The starting design is a 70-residue helical minibinder that rests against a DUF4258 domain-containing protein from Pseudomonadota.

Target: MPHVPLSRHADLRCAQRGIDNSVIQFILEKGRVVYDHHGGCRYFLGRAEKRRLARSSPELFRHYGRKLDLVVVLTAKGRPQVITAFVRNRRP

Starting binder: SEDLGPDYDKQERIIDILKRDYPELVAGASVFALLTAADILHERGFATVTDPAIVREVFREAKAEEAAEQ

In silico complex, binder last:
Amino acid sequence: MPHVPLSRHADLRCAQRGIDNSVIQFILEKGRVVYDHHGGCRYFLGRAEKRRLARSSPELFRHYGRKLDLVVVLTAKGRPQVITAFVRNRRP
Amino acid sequence: SEDLGPDYDKQERIIDILKRDYPELVAGASVFALLTAADILHERGFATVTDPAIVREVFREAKAEEAAEQ
């Protein structure tokens, strides 16, 4: 997937949440997508994607660590644009 | 299916409530505006979705954000 631009809103949220654009683009490249019924979609690394990454690129997997626990939200219609990203699994 | 966590669930529920309780605002909004509004309401707190004045303000802000992307 080519580089997907962040909206101004997404830039502000990512800065507030300490989320790097490089991690977002990595999730968009290596993650799976789930389409919603609202015209959007979400990219994330599921268990299978994480296992594949750990086996094929263990240095990259260790480098990113828990930064990979994100959900990236995009519009699915028109020009793709990142709306926001948030931490997927908060600690109990 | 994968568990995307409680924040994903809250955002999905916010969108469902917006469609149910504010259909005129949703019908008048692009996908960009709807998803942006849901993210703003989520950040402010789930209970904000029950306040019509806040919801209308948030949709105005989301539409302003969309216009700035033009």

The binder's opening loop and first helix lie over the target's strands, near Arg42, Phe44 and Phe86. Its third helix reaches the target's His9, Arg13 and Arg17, and its fifth meets Ser7 and Arg8. All structures and binding effects here are computed, and none has been tested experimentally.

Each round mutates the template, the best design so far. Mutated residues always belong to the binder, and the partners they touch to the target.

What does Phe32→Ile + Asp39→Gly do? Phe32 rests on Ser7, Thr75 and Ile83, while Asp39 hydrogen-bonds to His9 and Thr84 and forms salt bridges with Arg13 and Arg17. The variant underperforms badly in silico. It has no reliable placement on the target, plausibly because an aromatic surface and a charged anchor disappear together.

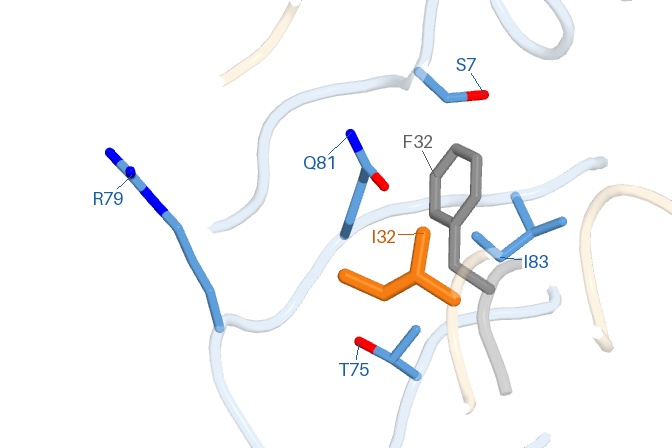
Phe32→Ile near the target's Ser7, Thr75 and Ile83, with the old side chain gray, the new one orange and target residues blue. Here and below, any dashes link polar atoms that lie close in one sampled model; some don't hold up in repeat predictions, and the text doesn't count them.

How about Glu12→Asp + Leu34→Pro? Glu12 bonds with His38 and Arg42, close to the like-charged Asp36, and Leu34 grazes His38. The modelled interaction gets much weaker. Again the binding position is uncertain. Proline may disrupt the third helix, and aspartate has less reach than glutamate.

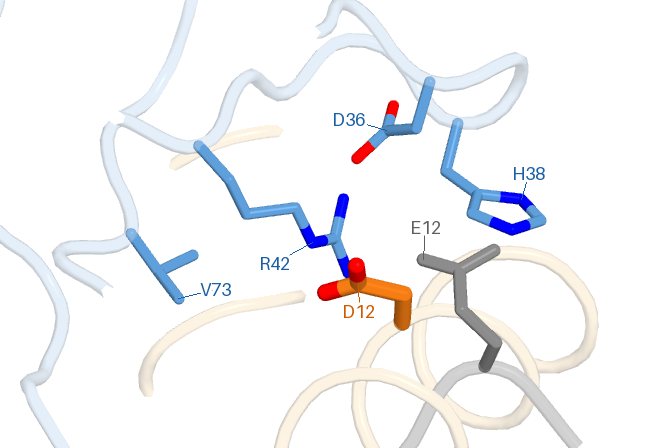
Glu12→Asp, overlaid on the earlier pose, with the target's Asp36, His38 and Arg42.

What follows from Asp7→Glu + Leu35→Tyr? Asp7 touches Phe86, and Leu35 touches Ile83. This pair outperforms in silico and becomes the template. Glu7 stays on Phe86, while Tyr35 hydrogen-bonds to Asp36 and spreads across His38, Gly40, Val73 and Ile83. The wider coverage may help, though neither mutation is tested alone.

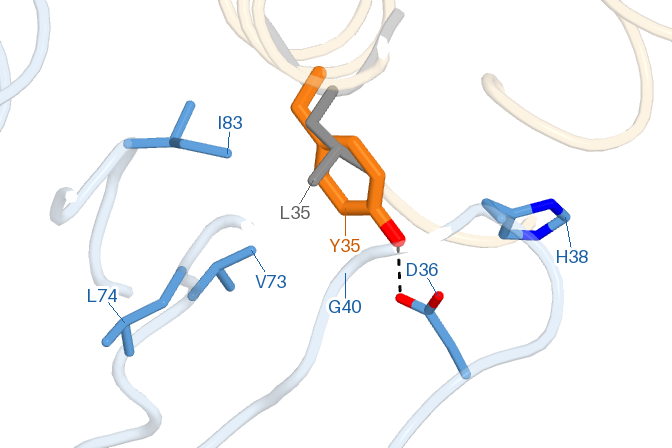
Leu35→Tyr among the target's Asp36, His38, Gly40, Val73 and Ile83.

Where does Thr36→Val + Lys63→Ala lead? Thr36 leans on His9, and Lys63 has no lasting partner. The design is predicted to bind more tightly, so both mutations are kept. Val36 still meets His9 and Ala63 stays clear of the target, so the contacts explain little. Replacing a hydroxyl with a methyl may suit the histidine's flat face.

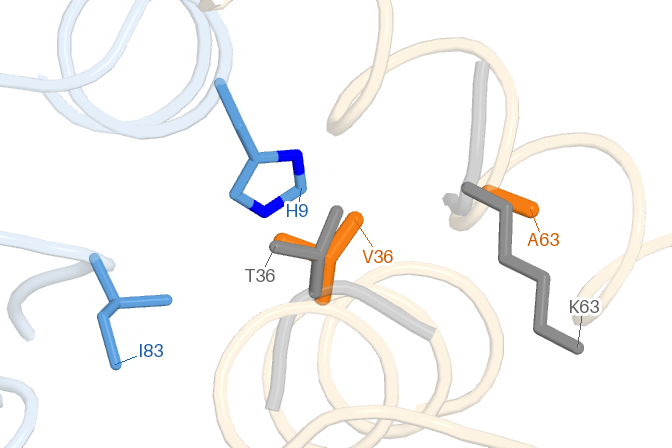
Thr36→Val + Lys63→Ala, with the target's His9 and Ile83.

What happens with Glu7→Gln + Glu43→Gln + Ala68→Asp? Glu7 touches Phe86, Glu43 lies against Arg13 and pairs with Arg17, and Ala68 brushes Arg8. Predicted binding is far weaker. Gln7 leaves Phe86, Asp68 only brushes Arg8, and Gln43 hydrogen-bonds to Arg13, Gln16 and Arg17. Neutral bonds may be a poor substitute for a salt bridge here, although the binder's Glu2 also loses contacts.

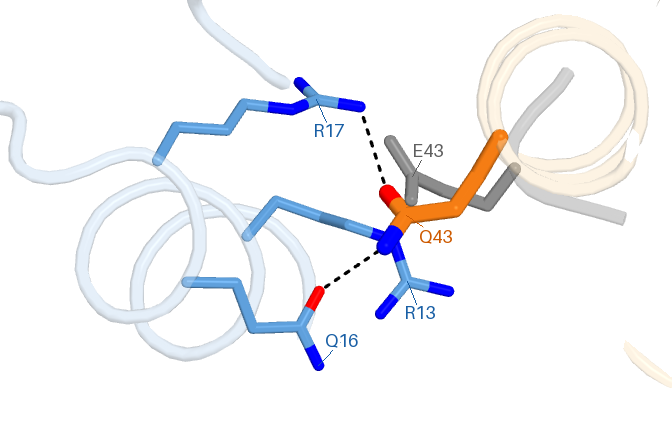
Glu43→Gln beside the target's Arg13, Gln16 and Arg17.

How does Leu4→Asp + Leu34→Ile fare? Leu4 nestles among Arg42, Phe44, Val71 and Arg88, while Leu34 skims His38. The variant falls far below the template in silico. Asp4 holds only a backbone bond to Arg88, Ile34 has no steady partner, and the binder's Glu2 slips off Phe44. Leucine probably secures the loop through nonpolar contact.

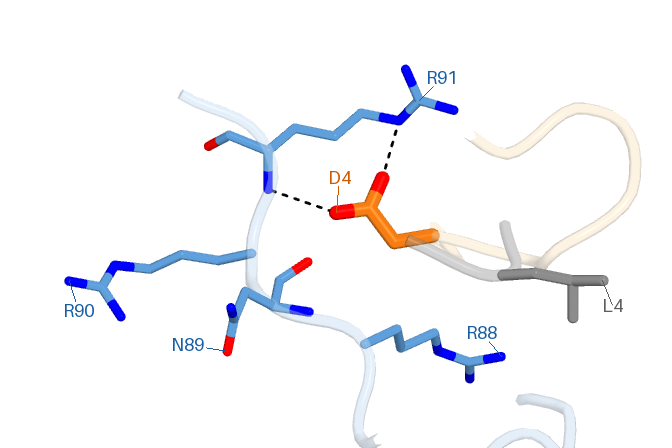
Leu4→Asp near the target's Arg88, with the old binder overlaid on the new pose.

And Leu4→Phe + Tyr35→Phe? Leu4 occupies that same patch, and Tyr35 covers its own while bonding to Asp36. The modelled interaction is about unchanged, and the template stays. Phe4 retains Arg42, Phe44 and Val71, and Phe35 keeps the ring contacts without the hydrogen bond. This suggests that position 4 accepts another hydrophobic residue and that the tyrosine hydroxyl is dispensable.

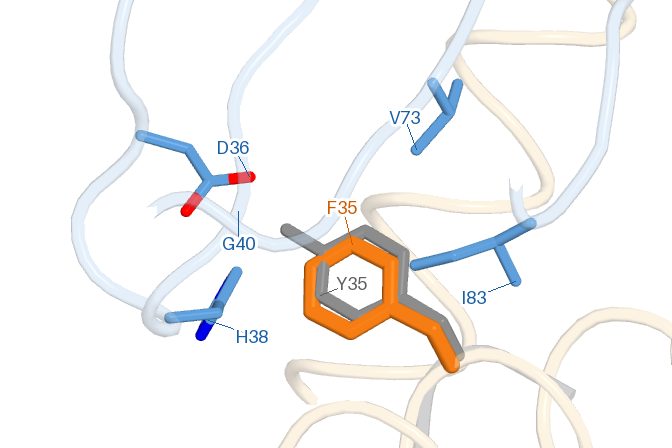
Tyr35→Phe with the target's Asp36, His38, Gly40, Val73 and Ile83.

What comes of Leu4→Glu + Gln11→Phe? Leu4 sits by Phe44 and Val71, and Gln11 lies on Phe86. The pair is predicted to bind more weakly. Phe11 keeps Phe86, but Glu4 finds no stable partner. Despite the nearby arginines, this site seems to prefer a hydrophobic side chain to an acid.

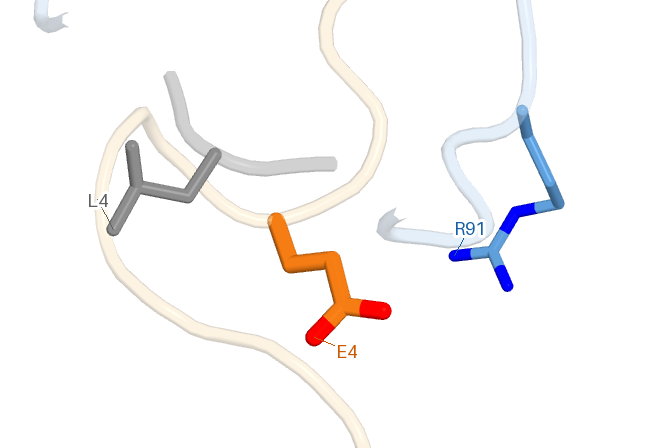
Leu4→Glu and the target's Arg91, with the old binder overlaid on the new pose.

What about Tyr8→Leu + Ile15→Gln + Glu69→Leu? Tyr8 bonds to Arg42 and touches Val71 and Phe86, and Ile15 meets His38. Glu69 rests on Ser7 and bonds to Gln81 and the Arg8 backbone. The modelled interaction weakens sharply. Gln15 still meets His38, but Leu8 loses Val71, and neither leucine can supply the old hydrogen bonds. These losses may add up.

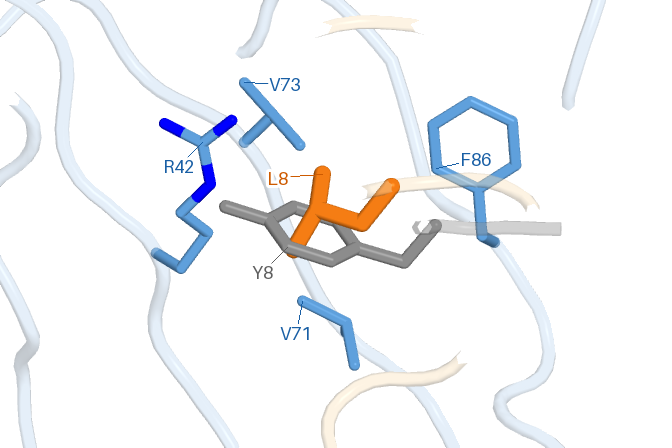
Tyr8→Leu with the target's Arg42, Val71, Val73 and Phe86.

What is the effect of Ile15→Asp + Val36→Leu? Ile15 lies against His38, and Val36 against His9. In silico, the result underperforms by a wide margin. The binder shifts, with Asp15 trading His38 for a salt bridge to Arg42 and Leu36 remaining on His9. Either the new charge or the extra bulk could be displacing it.

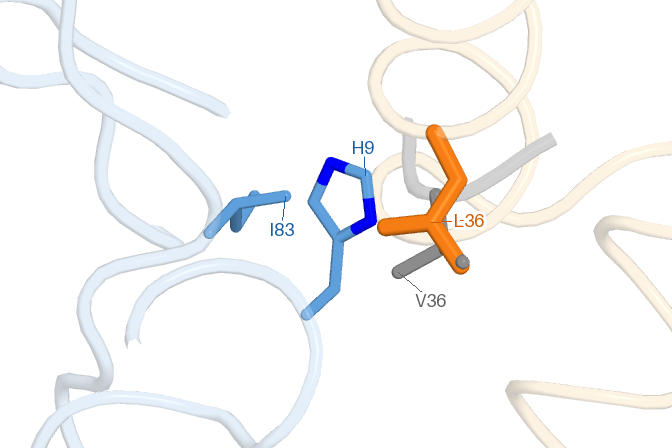
Val36→Leu beside the target's His9 and Ile83.

How does the complex respond to Asp39→Lys + Ala68→Asp? Asp39 engages His9, Arg13, Arg17 and Thr84, whereas Ala68 only grazes Arg8. Binding is predicted to be much weaker. No dependable arrangement emerges. Lysine would face repulsion from the arginines, and the similar result with glycine suggests that the acid matters.

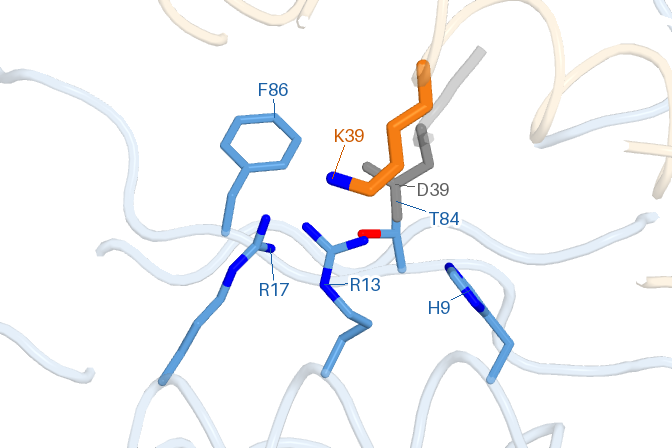
Asp39→Lys with the target's His9, Arg13, Arg17 and Thr84.

What does Val31→Ser + Tyr35→Leu bring? Val31 covers His38 and Gly39, and Tyr35 spans from Asp36 to Ile83. The variant underperforms in silico. Ser31 bonds to the His38 backbone, and Leu35 touches only Ile83. Reduced nonpolar coverage is a possible cause, but this round cannot say at which position.

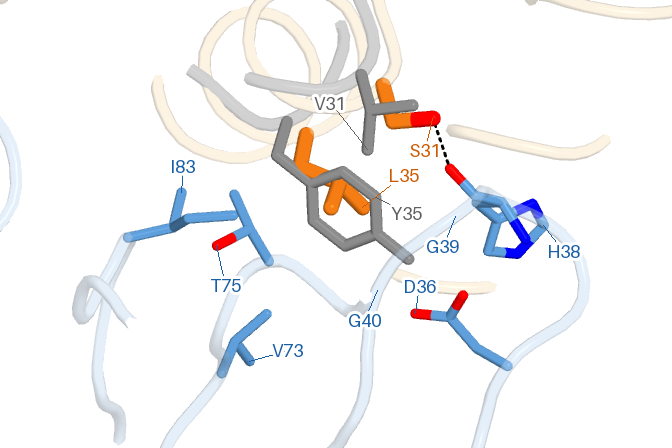
Tyr35→Leu + Val31→Ser near the target's His38, Gly39 and Ile83.

What of Tyr35→Trp + Val36→Pro + Glu69→Ile? Tyr35 bonds to Asp36, Val36 touches His9, and Glu69 bonds to Arg8 and Gln81. The modelled interaction gets far weaker. The binder moves, Trp35 reaches Arg42, Thr84 and Phe86, Pro36 meets His9 and Ile83, and Ile69 merely touches Arg8. A bulky ring, a helix-straining proline and lost hydrogen bonds could all contribute.

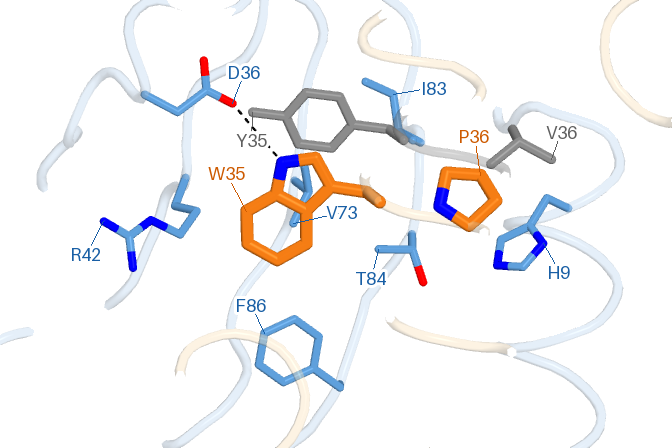
Tyr35→Trp + Val36→Pro with the target's His9, Asp36, Arg42, Ile83 and Phe86.

How does Gly5→Gln + Val31→Gln turn out? Gly5 skims Asn89, and Val31 covers His38 and Gly39. Predicted binding weakens. Gln5 has no steady partner, Gln31 bonds to the backbone of His38 and Gly39, and the binder's Glu2 loses contacts. As with serine, polar bonds at position 31 may not make up for valine, though losing glycine could also unsettle the opening loop.

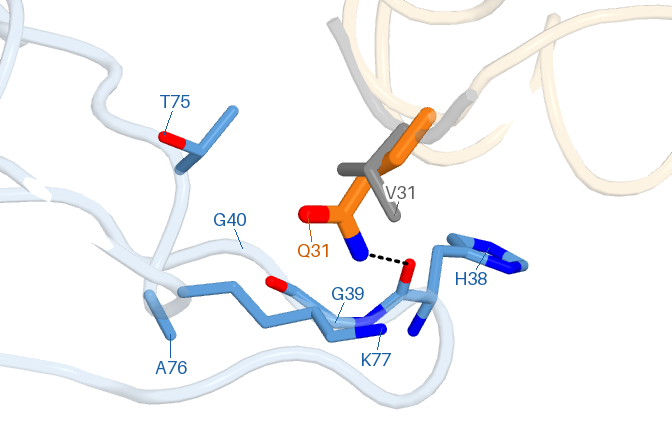
Val31→Gln beside the target's His38 and Gly39.

What results from Gln11→His + Tyr35→Leu + Thr48→Ser? Gln11 rests on Phe86, Tyr35 spans Asp36 to Ile83, and Thr48 makes no regular contact. The modelled interaction gets stronger, and this becomes the template. His11 meets Phe86, Leu35 touches Thr75 and Ile83, and Ser48 stays clear. Ring-to-ring contact at position 11 might help, though the earlier phenylalanine variant showed no net gain. Tyr35 is evidently replaceable, which casts more suspicion on Ser31 in the earlier pairing.

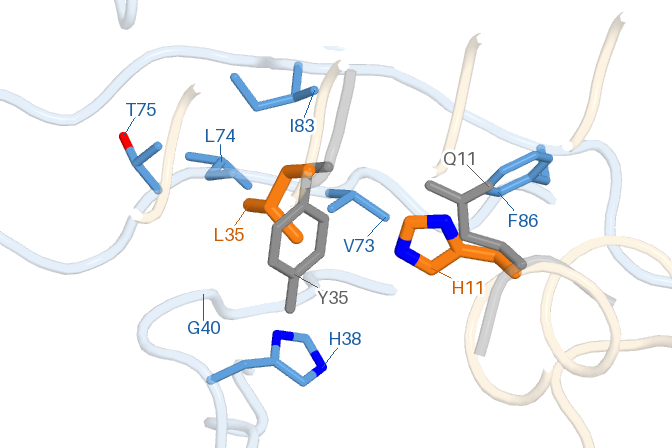
Tyr35→Leu + Gln11→His with the target's Thr75, Ile83 and Phe86.

Where does Asp3→Lys + Leu4→Glu leave the design? Asp3 makes a backbone bond to Arg88, and Leu4 fills the patch by Phe44 and Val71. It underperforms heavily in silico. The binder is displaced, Lys3 has no partner, and Glu4 pairs with Arg32 while the binder's Glu2 lets go of it. That salt bridge apparently cannot replace the hydrophobic anchor.

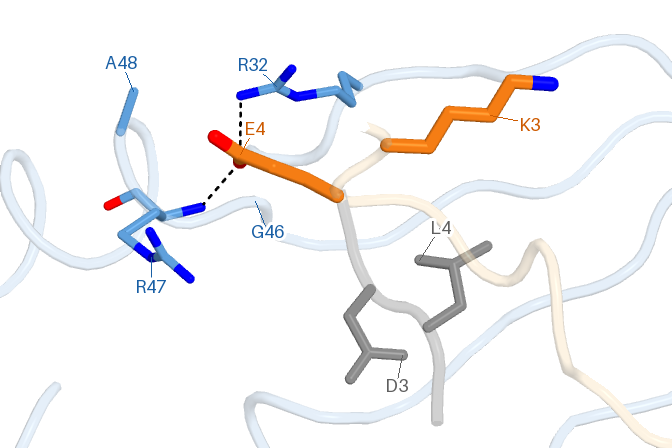
Leu4→Glu + Asp3→Lys near the target's Arg32 and Arg47, with the old binder overlaid on the new pose.

What happens under Ala68→Gly + Glu69→Phe? Ala68 has no steady contact, while Glu69 touches Ser7 and bonds to Arg8 and Gln81. The pair is predicted to bind more weakly. Gly68 stays clear and Phe69 only brushes Arg8. As with leucine and isoleucine, the missing hydrogen bonds are a likely cost, and glycine may loosen the helix.

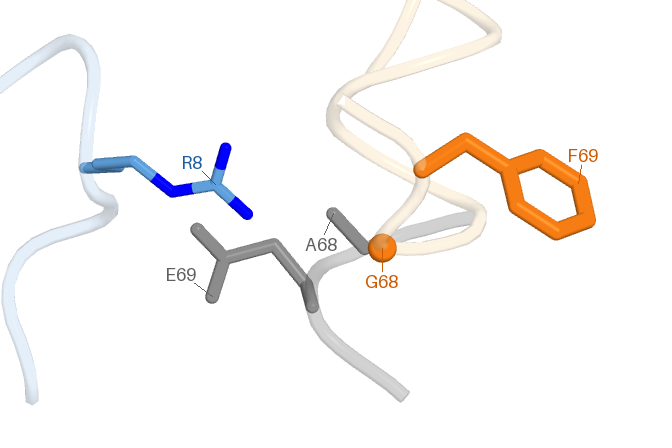
Glu69→Phe + Ala68→Gly near the target's Arg8, with the old binder overlaid on the new pose.

The best design overall carries Asp7→Glu + Gln11→His + Thr36→Val + Thr48→Ser + Lys63→Ala, with position 35 back at leucine. It is predicted to bind far more tightly than the start, with a confidently modelled interface.

Final binder: SEDLGPEYDKHERIIDILKRDYPELVAGASVFALLVAADILHERGFASVTDPAIVREVFREAAAEEAAEQ

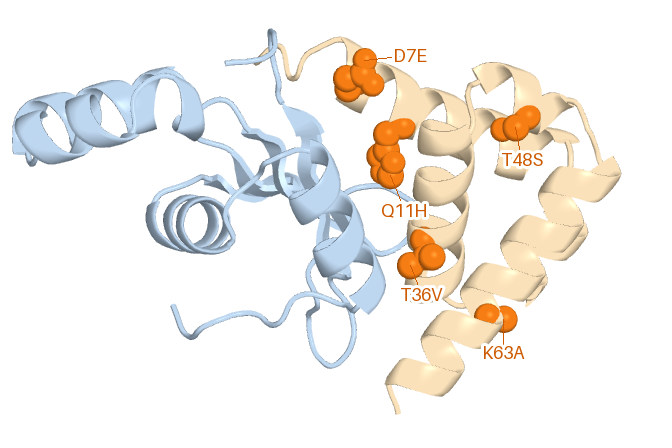
The final complex, with the target pale blue, the binder pale orange and side chains that differ from the start as orange spheres.

For this target, the predictions favor acids at binder positions 39 and 43, facing the target's Arg13 and Arg17, and a glutamate at 69 to bond with Gln81 and the Arg8 backbone. Position 4 is best hydrophobic, leucine or phenylalanine, against the target's Phe44 and Val71, with the binder's Glu2 reaching nearby arginines. The binder's Tyr8 and His11 cover the target's Phe86, and its Ile15 and Val31 cover His38. Around the target's Ile83, the favored binder residues are Phe32, a compact Val36, and leucine, tyrosine or phenylalanine at 35.

The predictions disfavor acids at position 4, polar replacements at 15 and 31, loss of negative charge at 39 or 43, nonpolar residues at 69, and proline in the third helix. Because mutations always came in groups, these preferences are inferences, firmest where different substitutions agree.